The starting design was a 91-residue minibinder that laid its third strand alongside a strand of the target, peptide deformylase from Chlorobiales.

Target sequence: MILPINTYSDPVLAMKAKPLKGVDSAIEELIAEMFDTMYKAPGIGLAAPQVGHSLRLVVVDISTIKEYADFKPMVVINPRIVAVRGRSLMEEGCLSVPGIAGNVVRPSAITLHYRDEKFEEHTADFHSMMARVLQHEIDHLDGTLFVDRMDKRDRRKIQKELDAIAEGRVKADYPLARDVNRVEAEA

Starting sequence: GKIIIIIKDGNITIEIFKDGEKLIIIVEEKEDEELFEKLSEKVEDSIKDKDKLLEFLEEEFPDQFPKEFIESLKNKKAKITEKDGETIIEI

A model of the two together, with the target as the first chain:
């Protein structure tokens, strides 16, 4: 099932998401829907707040990029970054900020403590594209969007586009929560 | 909250203790010589001016050093230990 995407400035995107206590059948279904939604959009990462659930749950799959075809899909529950190293500038985009891309400096490598889809604990190192996507998605769990991390000059240049999104004046090739709510209210 | 900064063997490790959690920032001379040298200088000078070190940390690592956290650290005294080629700052 494809879930509608919440966009800037929907309140759920600004909240600090709640930790999971485990993985029951409802969470298993949400994980499957999040992957379906991410692949259809398409995207390489998706956080539960982006689909209206204020939960510390992320899905990632960078294998759709040719360079990273050997990577496996990843489920990330209750993540905590425990170490960072290096600096890297990369362009980011986000399904919750349609039509906007920007350059963001972040650590180039991280050590992450998290639980997987079986709710088992792991501590692992990530670098390169995986480190980038994980940090981007974990930001959503803390109510941070990539535009909040852009250089202030670059951030100011996109303000009109951000206003358009917040006012519902944007279209995307995937369902938006704002559009679903408008149709229901008019019916 | 507190921080511990360790300079040893071409590495600077910043251990951050906040809200019952620990985060580590690692700065390697081989990876970022300019940042390593600037941070090393601020650490050495912190004996006389802890607040300039804290302001540099806020500027360079704003995600890990929000203004509120930096202000809480400014109210604390620094403890500095130099031993066996290792410099340790605790704030």
């Amino acid at each position: 099932m494809i879930l509608p995407i919440n966009t800037y400035s929907d309140p759920v995107l600004a909240m600090k998401a709640k930790p999971l206590k485990g993985v029951d059948s409802a969470i298993e279904e949400l994980i499957a829907e999040m992957f379906d939604t991410m692949y259809k959009a398409p995207g390489i990462g998706l956080a539960a707040p982006q689909v209206g659930h204020s939960l510390r749950l992320v899905v990632v799959d960078i294998s759709t990029i040719k360079e990273y075809a050997d990577f496996k899909p990843m489920v990330v529950i209750n993540p905590r970054i425990v170490a960072v190293r290096g600096r890297s500038l990369m362009e980011e985009g986000c399904l919750s900020v349609p039509g906007i891309a920007g350059n963001v400096v972040r650590p180039s490598a991280i050590t992450l403590h998290y639980r997987d889809e079986k709710f088992e604990e792991h501590t692992a190192d990530f670098h390169s594209m995986m480190a980038r996507v994980l940090q981007h998605e974990i930001d959503h769990l803390d109510g941070t969007l990539f535009v909040d991390r852009m250089d202030k000059r670059d951030r100011r240049k996109i303000q009109k586009e951000l206003d358009a999104i917040a006012e519902g004046r944007v279209k995307a090739d995937y369902p938006l929560a704002r559009d679903v709510n408008r149709v229901e209210a008019e019916a | 909250g507190k921080i511990i900064i360790i300079i040893k063997d071409g590495n600077i490790t910043i251990e951050i203790f906040k809200d019952g959690e620990k985060l580590i920032i690692i700065v390697e001379e081989k990876e970022d010589e300019e940042l390593f040298e600037k941070l090393s200088e601020k650490v050495e000078d912190s004996i006389k001016d802890k607040d300039k070190l804290l302001e540099f940390l806020e500027e360079e690592f704003p995600d890990q050093f929000p203004k509120e956290f930096i202000e809480s650290l400014k109210n604390k005294k620094a403890k500095i230990t130099e031993k066996d080629g290792e410099t340790i700052i605790e704030i």

Binder I24 and I26 paired through backbone hydrogen bonds with the target strand at V82 and V84, while binder L23 and I25 supplied hydrophobic packing. Nearby, binder acids formed salt bridges with target arginines: E31 with R85, D32 and E60 with R87, and D63 with R149. All structures and binding effects here came from computation, not measurement. Each design was made by editing the best binder so far, called the baseline.

The design with I to E at position 26, L to E at position 35 and E to Y at position 60 was predicted to lose affinity. E26 gained a salt bridge to target R85, but binder E31 lost its own, and target R87 lost its bridges to binder positions 32 and 60. The new charge pair apparently could not repay those losses.

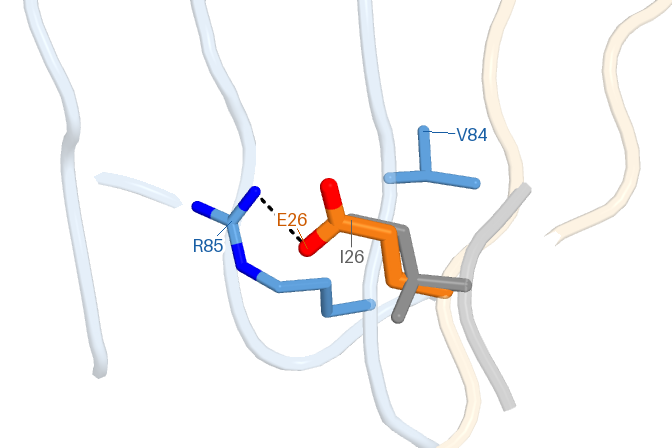
I to E at position 26 beside target V84 and R85, with the old side chain gray, the new one orange and target residues blue. These views use one predicted model apiece and draw its polar contacts as dashes; the description keeps to bonds found in a majority of the models.

Introduced into the baseline, I to F at position 24, E to Y at position 28 and D to S at position 63 produced a large loss in predicted binding. The binder could not be placed reliably, so its new contacts were unknown. The replaced residues had paired with the target strand, rested against target R85 and bridged to target R149, respectively.

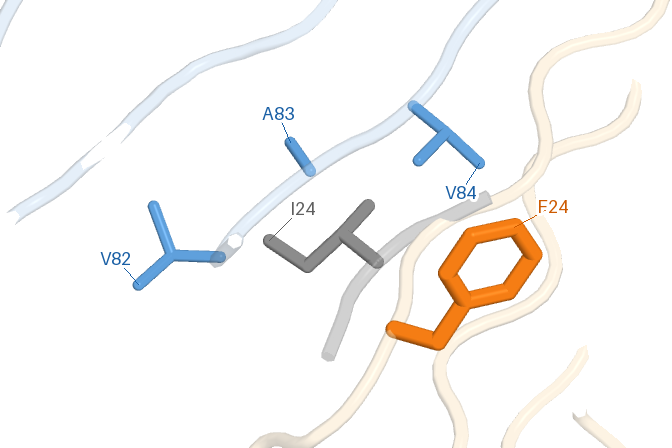
I to F at position 24, overlaid on the baseline pose, with target V82, A83 and V84.

With K to N at position 22, L to Q at position 23 and L to I at position 35, the binder was expected to bind less tightly than the baseline. Q23 traded packing against target I81 and V82 for a hydrogen bond to the I81 backbone. I35 only grazed target R87, which also lost its bridge to binder D32. Poorer packing was a plausible cause.

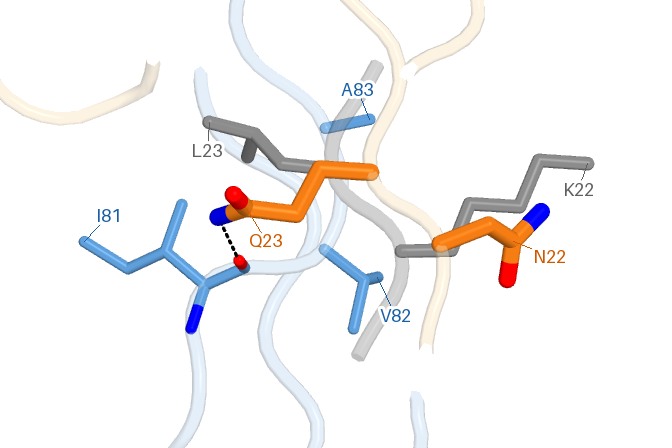
L to Q at position 23 and K to N at position 22, with target I81, V82 and A83.

A design carrying I to M at position 24 and L to E at position 35 fell far short of the baseline in modelled binding. No dependable bound arrangement emerged. Both original side chains had packed against the target, at A83 and R87 respectively, so either edit could have been responsible.

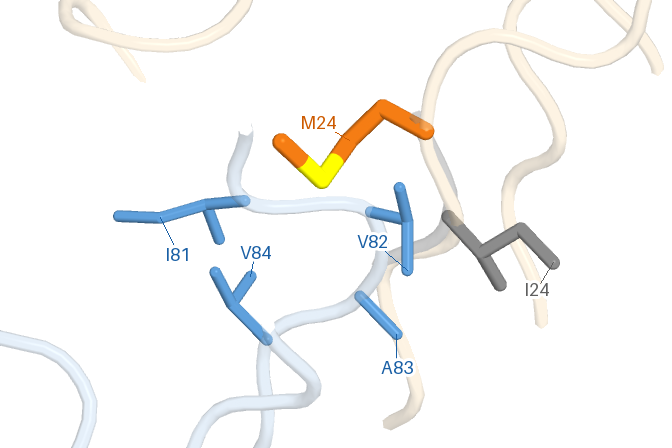
I to M at position 24, with target I81 through V84.

The design with I to T at position 24, D to F at position 63 and S to E at position 72 was predicted to gain affinity, and became the baseline. T24 kept the strand pairing and the contact with target A83, consistent with threonine's preference for strands. F63 replaced a salt bridge with packing against target R106 and R149, whose flat charged groups can suit an aromatic ring. E72 made no lasting contact, and no edit could be credited alone.

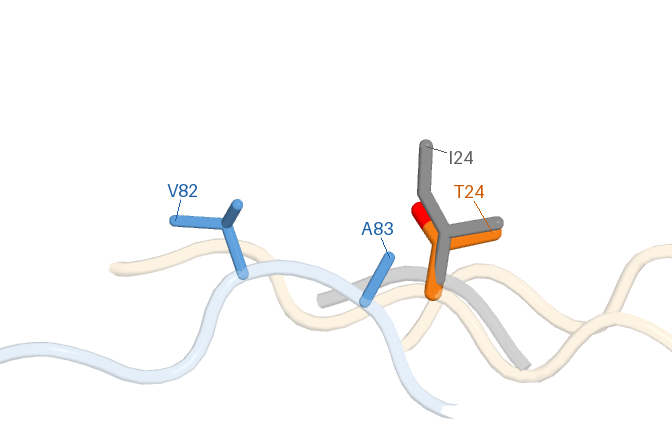
I to T at position 24, with target V82 and A83.

Added to this baseline, E to D at position 28 and Q to V at position 64 produced a gain in computed binding, and both were carried forward. Position 28 had no stable target contact just before or after the edit, and V64 gave up a glancing touch on target V84 and P107. The contacts did not explain the gain.

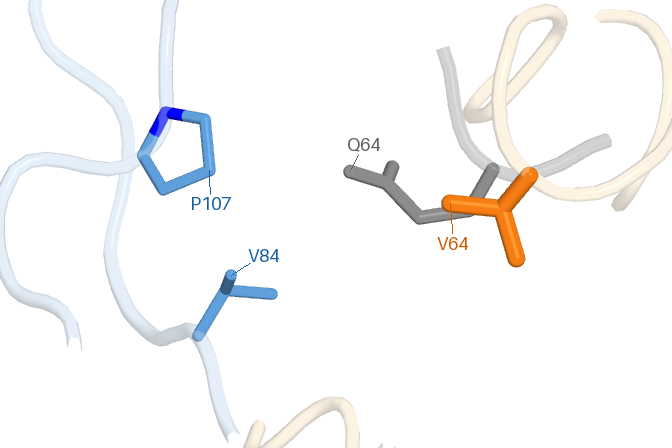
Q to V at position 64, with target V84 and P107.

With E to Q at position 60 and F to S at position 63, the binder was expected to bind less tightly. Q60 held target R87 by a hydrogen bond in place of a salt bridge, and S63 still met target R149 but with a much smaller side chain. Losing the charge, the ring or both probably mattered.

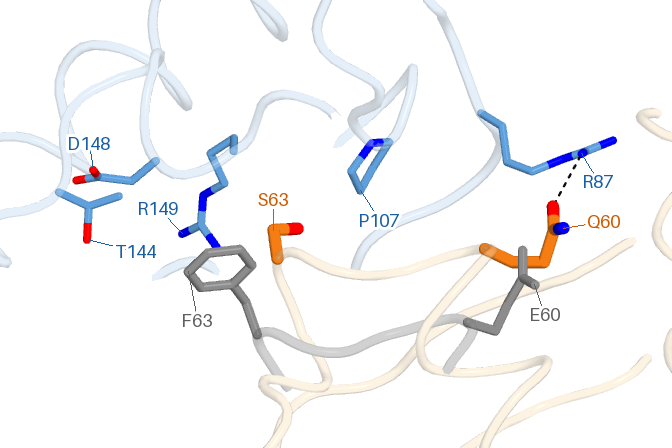
F to S at position 63 and E to Q at position 60, with target R87, T144, D148 and R149.

A design carrying T to E at position 24 and I to L at position 25 roughly matched the baseline in predicted binding, and was not kept. E24 preserved the backbone pairing, and L25 still lay against target V84. New packing of binder F61 on target R87 and binder F63 on target P107 brought no evident net benefit.

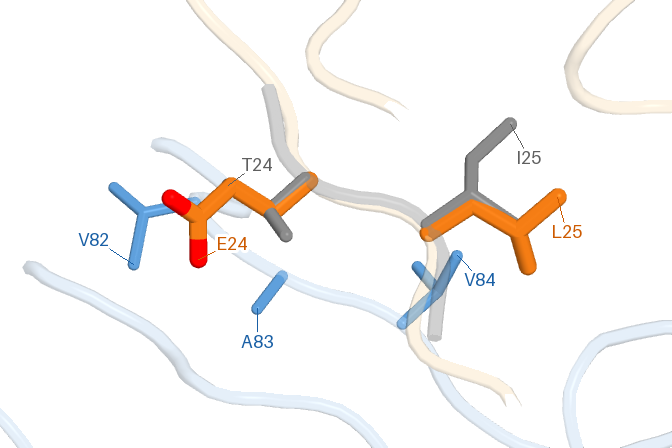
T to E at position 24 and I to L at position 25, with target V82, A83 and V84.

The design with I to V at position 16, F to Y at position 61 and K to E at position 77 was predicted to gain affinity, and became the baseline. None of these residues, in the second strand and in loops, touched the target consistently before or after. Any benefit may have been indirect, through the binder's shape or charge.

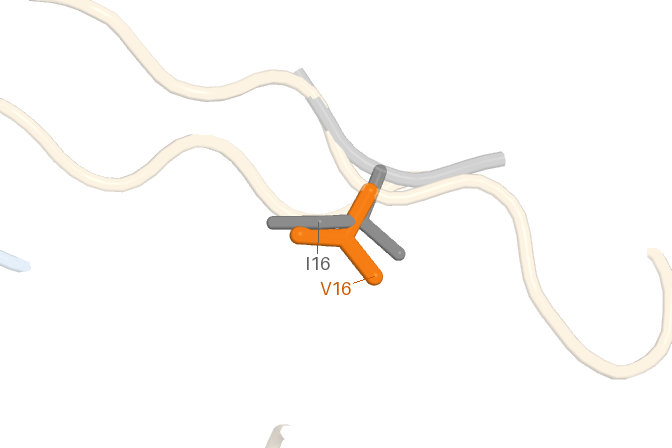
I to V at position 16, with no target residue close enough to draw.

Introduced into that baseline, L to F at position 39 and E to D at position 55 produced a loss in modelled binding. Neither helical position had a steady target contact in either form. Binder F63 lost its packing against target T144, however, suggesting that a change in the helices reached the interface.

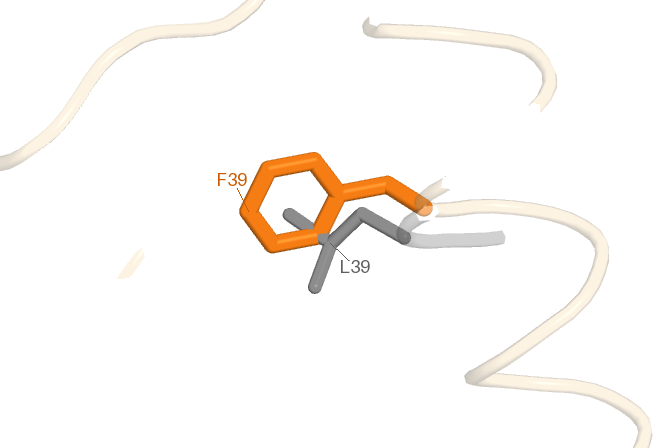
L to F at position 39, with no target residue nearby.

With F to L at position 65, A to M at position 78 and E to K at position 82, the binder was expected to bind less tightly. These loop and fourth-strand positions stayed off the interface, yet binder L23 lost contact with target A83, and binder F63 with target T144. Altered internal packing may have shifted them.

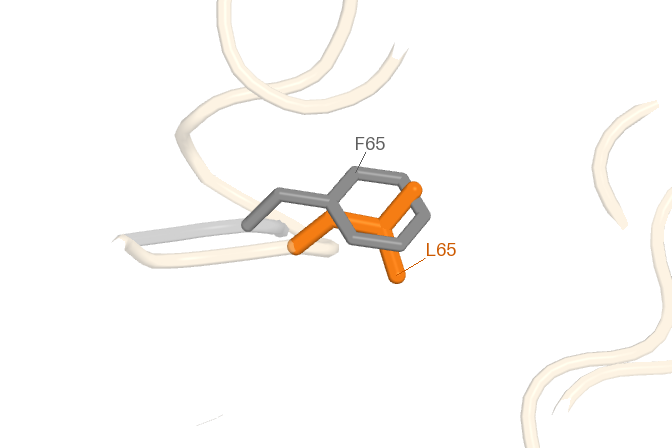
F to L at position 65, with no target residue in range.

A design carrying T to I at position 24, D to E at position 28 and F to D at position 63, all returns to starting residues, underperformed the baseline in computed binding. I24 made the same contacts as threonine, and E28 merely brushed target R85. D63 regained the bridge to target R149 but lost the ring's packing on target T144 and D148, hinting that broad contact was worth more here than charge pairing.

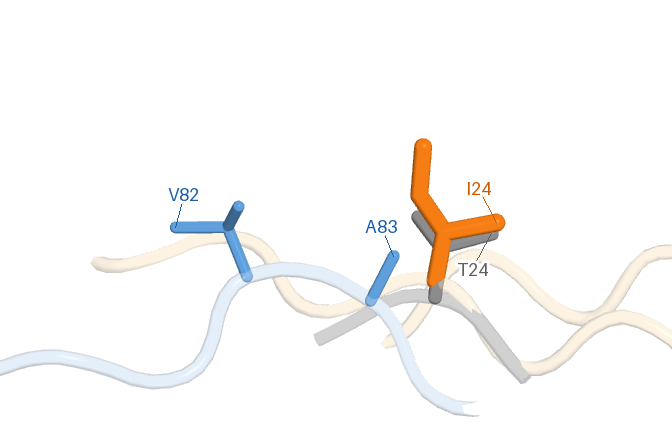
T to I at position 24, with target V82 and A83.

The design with K to W at position 22, I to D at position 26 and D to A at position 32 was predicted to lose affinity sharply. W22 lost a backbone hydrogen bond to target R80, and target R87 lost both its bridge to binder D32 and its packing with binder L35. D26 bridged to target R85 and binder F63 shifted toward target V105 through P107, apparently without compensating.

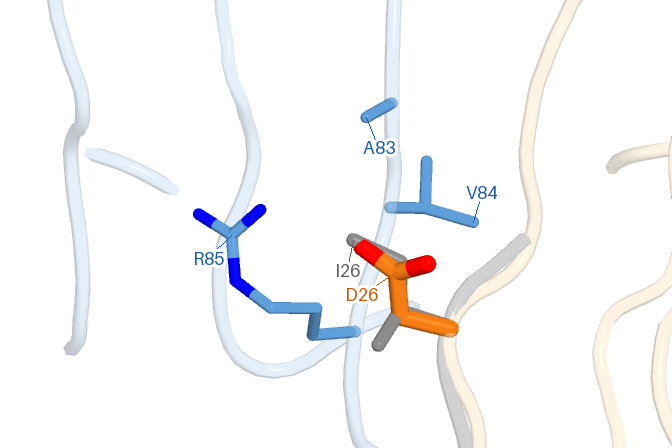
I to D at position 26, with target A83, V84 and R85.

Placed in the baseline, E to K at position 33, L to F at position 35 and F to N at position 63 produced a large loss in predicted binding. Position 33 made no regular contact. F35 still packed against target R87, but binder D32 lost its bridge there. N63 kept target R149 while losing T144 and D148, so both patches may have suffered.

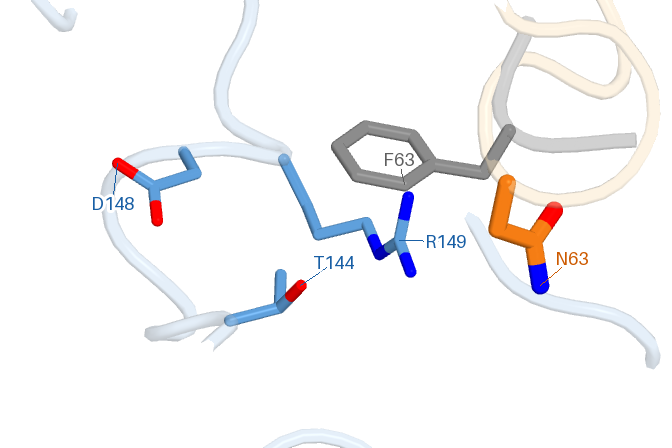
F to N at position 63, with target T144, D148 and R149.

With I to V at position 25 and E to N at position 60, the binder was expected to bind less tightly. V25 still rested on target V84, while N60 reduced the salt bridge with target R87 to a hydrogen bond. Binder Y61 gained contacts with target G86 and R87, but these seemingly did not replace the charge.

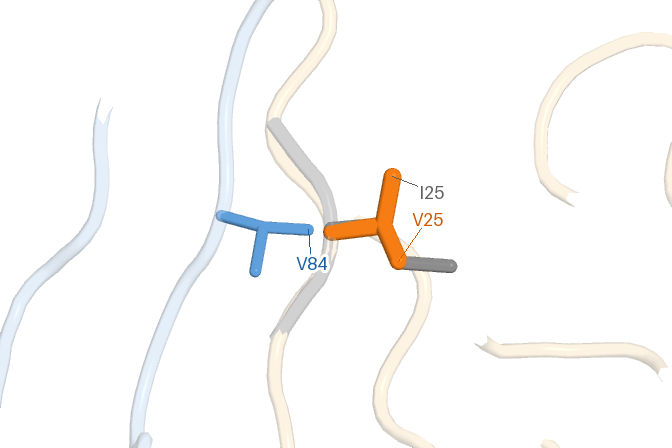
I to V at position 25, with target V84.

A design carrying L to F at position 23, D to M at position 28 and E to D at position 60 greatly underperformed the baseline in modelled binding. F23 exchanged contact with target A83 for V84, and M28 only skimmed target R85. D60 kept its charge but lost target R87, probably because aspartate was too short to reach.

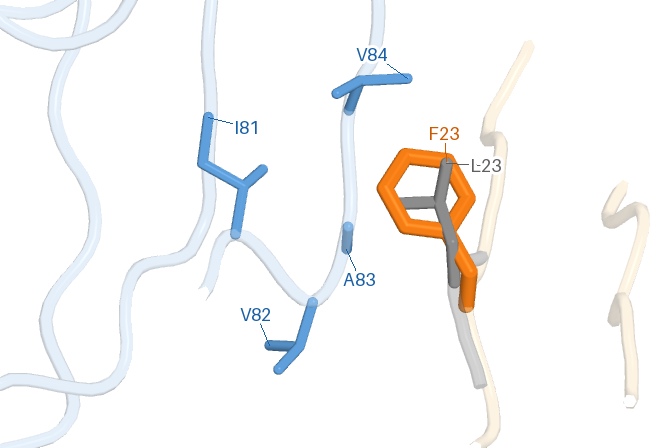
L to F at position 23, with target I81 through V84.

The best design overall, predicted to bind far better than the start, carried V16, T24, D28, Y61, F63, V64, E72 and E77, and its interface was modelled with confidence.

Final sequence: GKIIIIIKDGNITIEVFKDGEKLTIIVDEKEDEELFEKLSEKVEDSIKDKDKLLEFLEEEYPFVFPKEFIEELKNKEAKITEKDGETIIEI

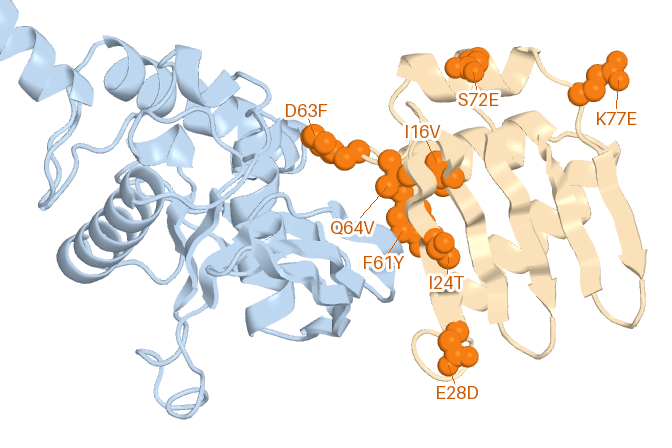
The final complex, with the target pale blue, the binder pale orange and side chains that differ from the start as orange spheres.

The predictions favored a binder strand paired with target V82 and V84 through the backbone at positions 24 and 26, with aliphatic side chains at 23, 25 and 26. Position 24 accepted threonine, isoleucine or glutamate, whereas designs with phenylalanine or methionine there had no reliable pose. Binder E21 and K22 met target R80, and binder E31 paired with target R85. Target R87 was best served by binder D32, leucine at 35 and the charge and reach of glutamate at 60. At binder position 63, phenylalanine against target T144, D148 and R149 was favored over small polar residues.

Since edits always came in groups, these preferences remained inferences. The predictions argued against acids at position 26, neutralizing or shortening E60, replacing L23 or L35, and trading established packing for a new polar contact.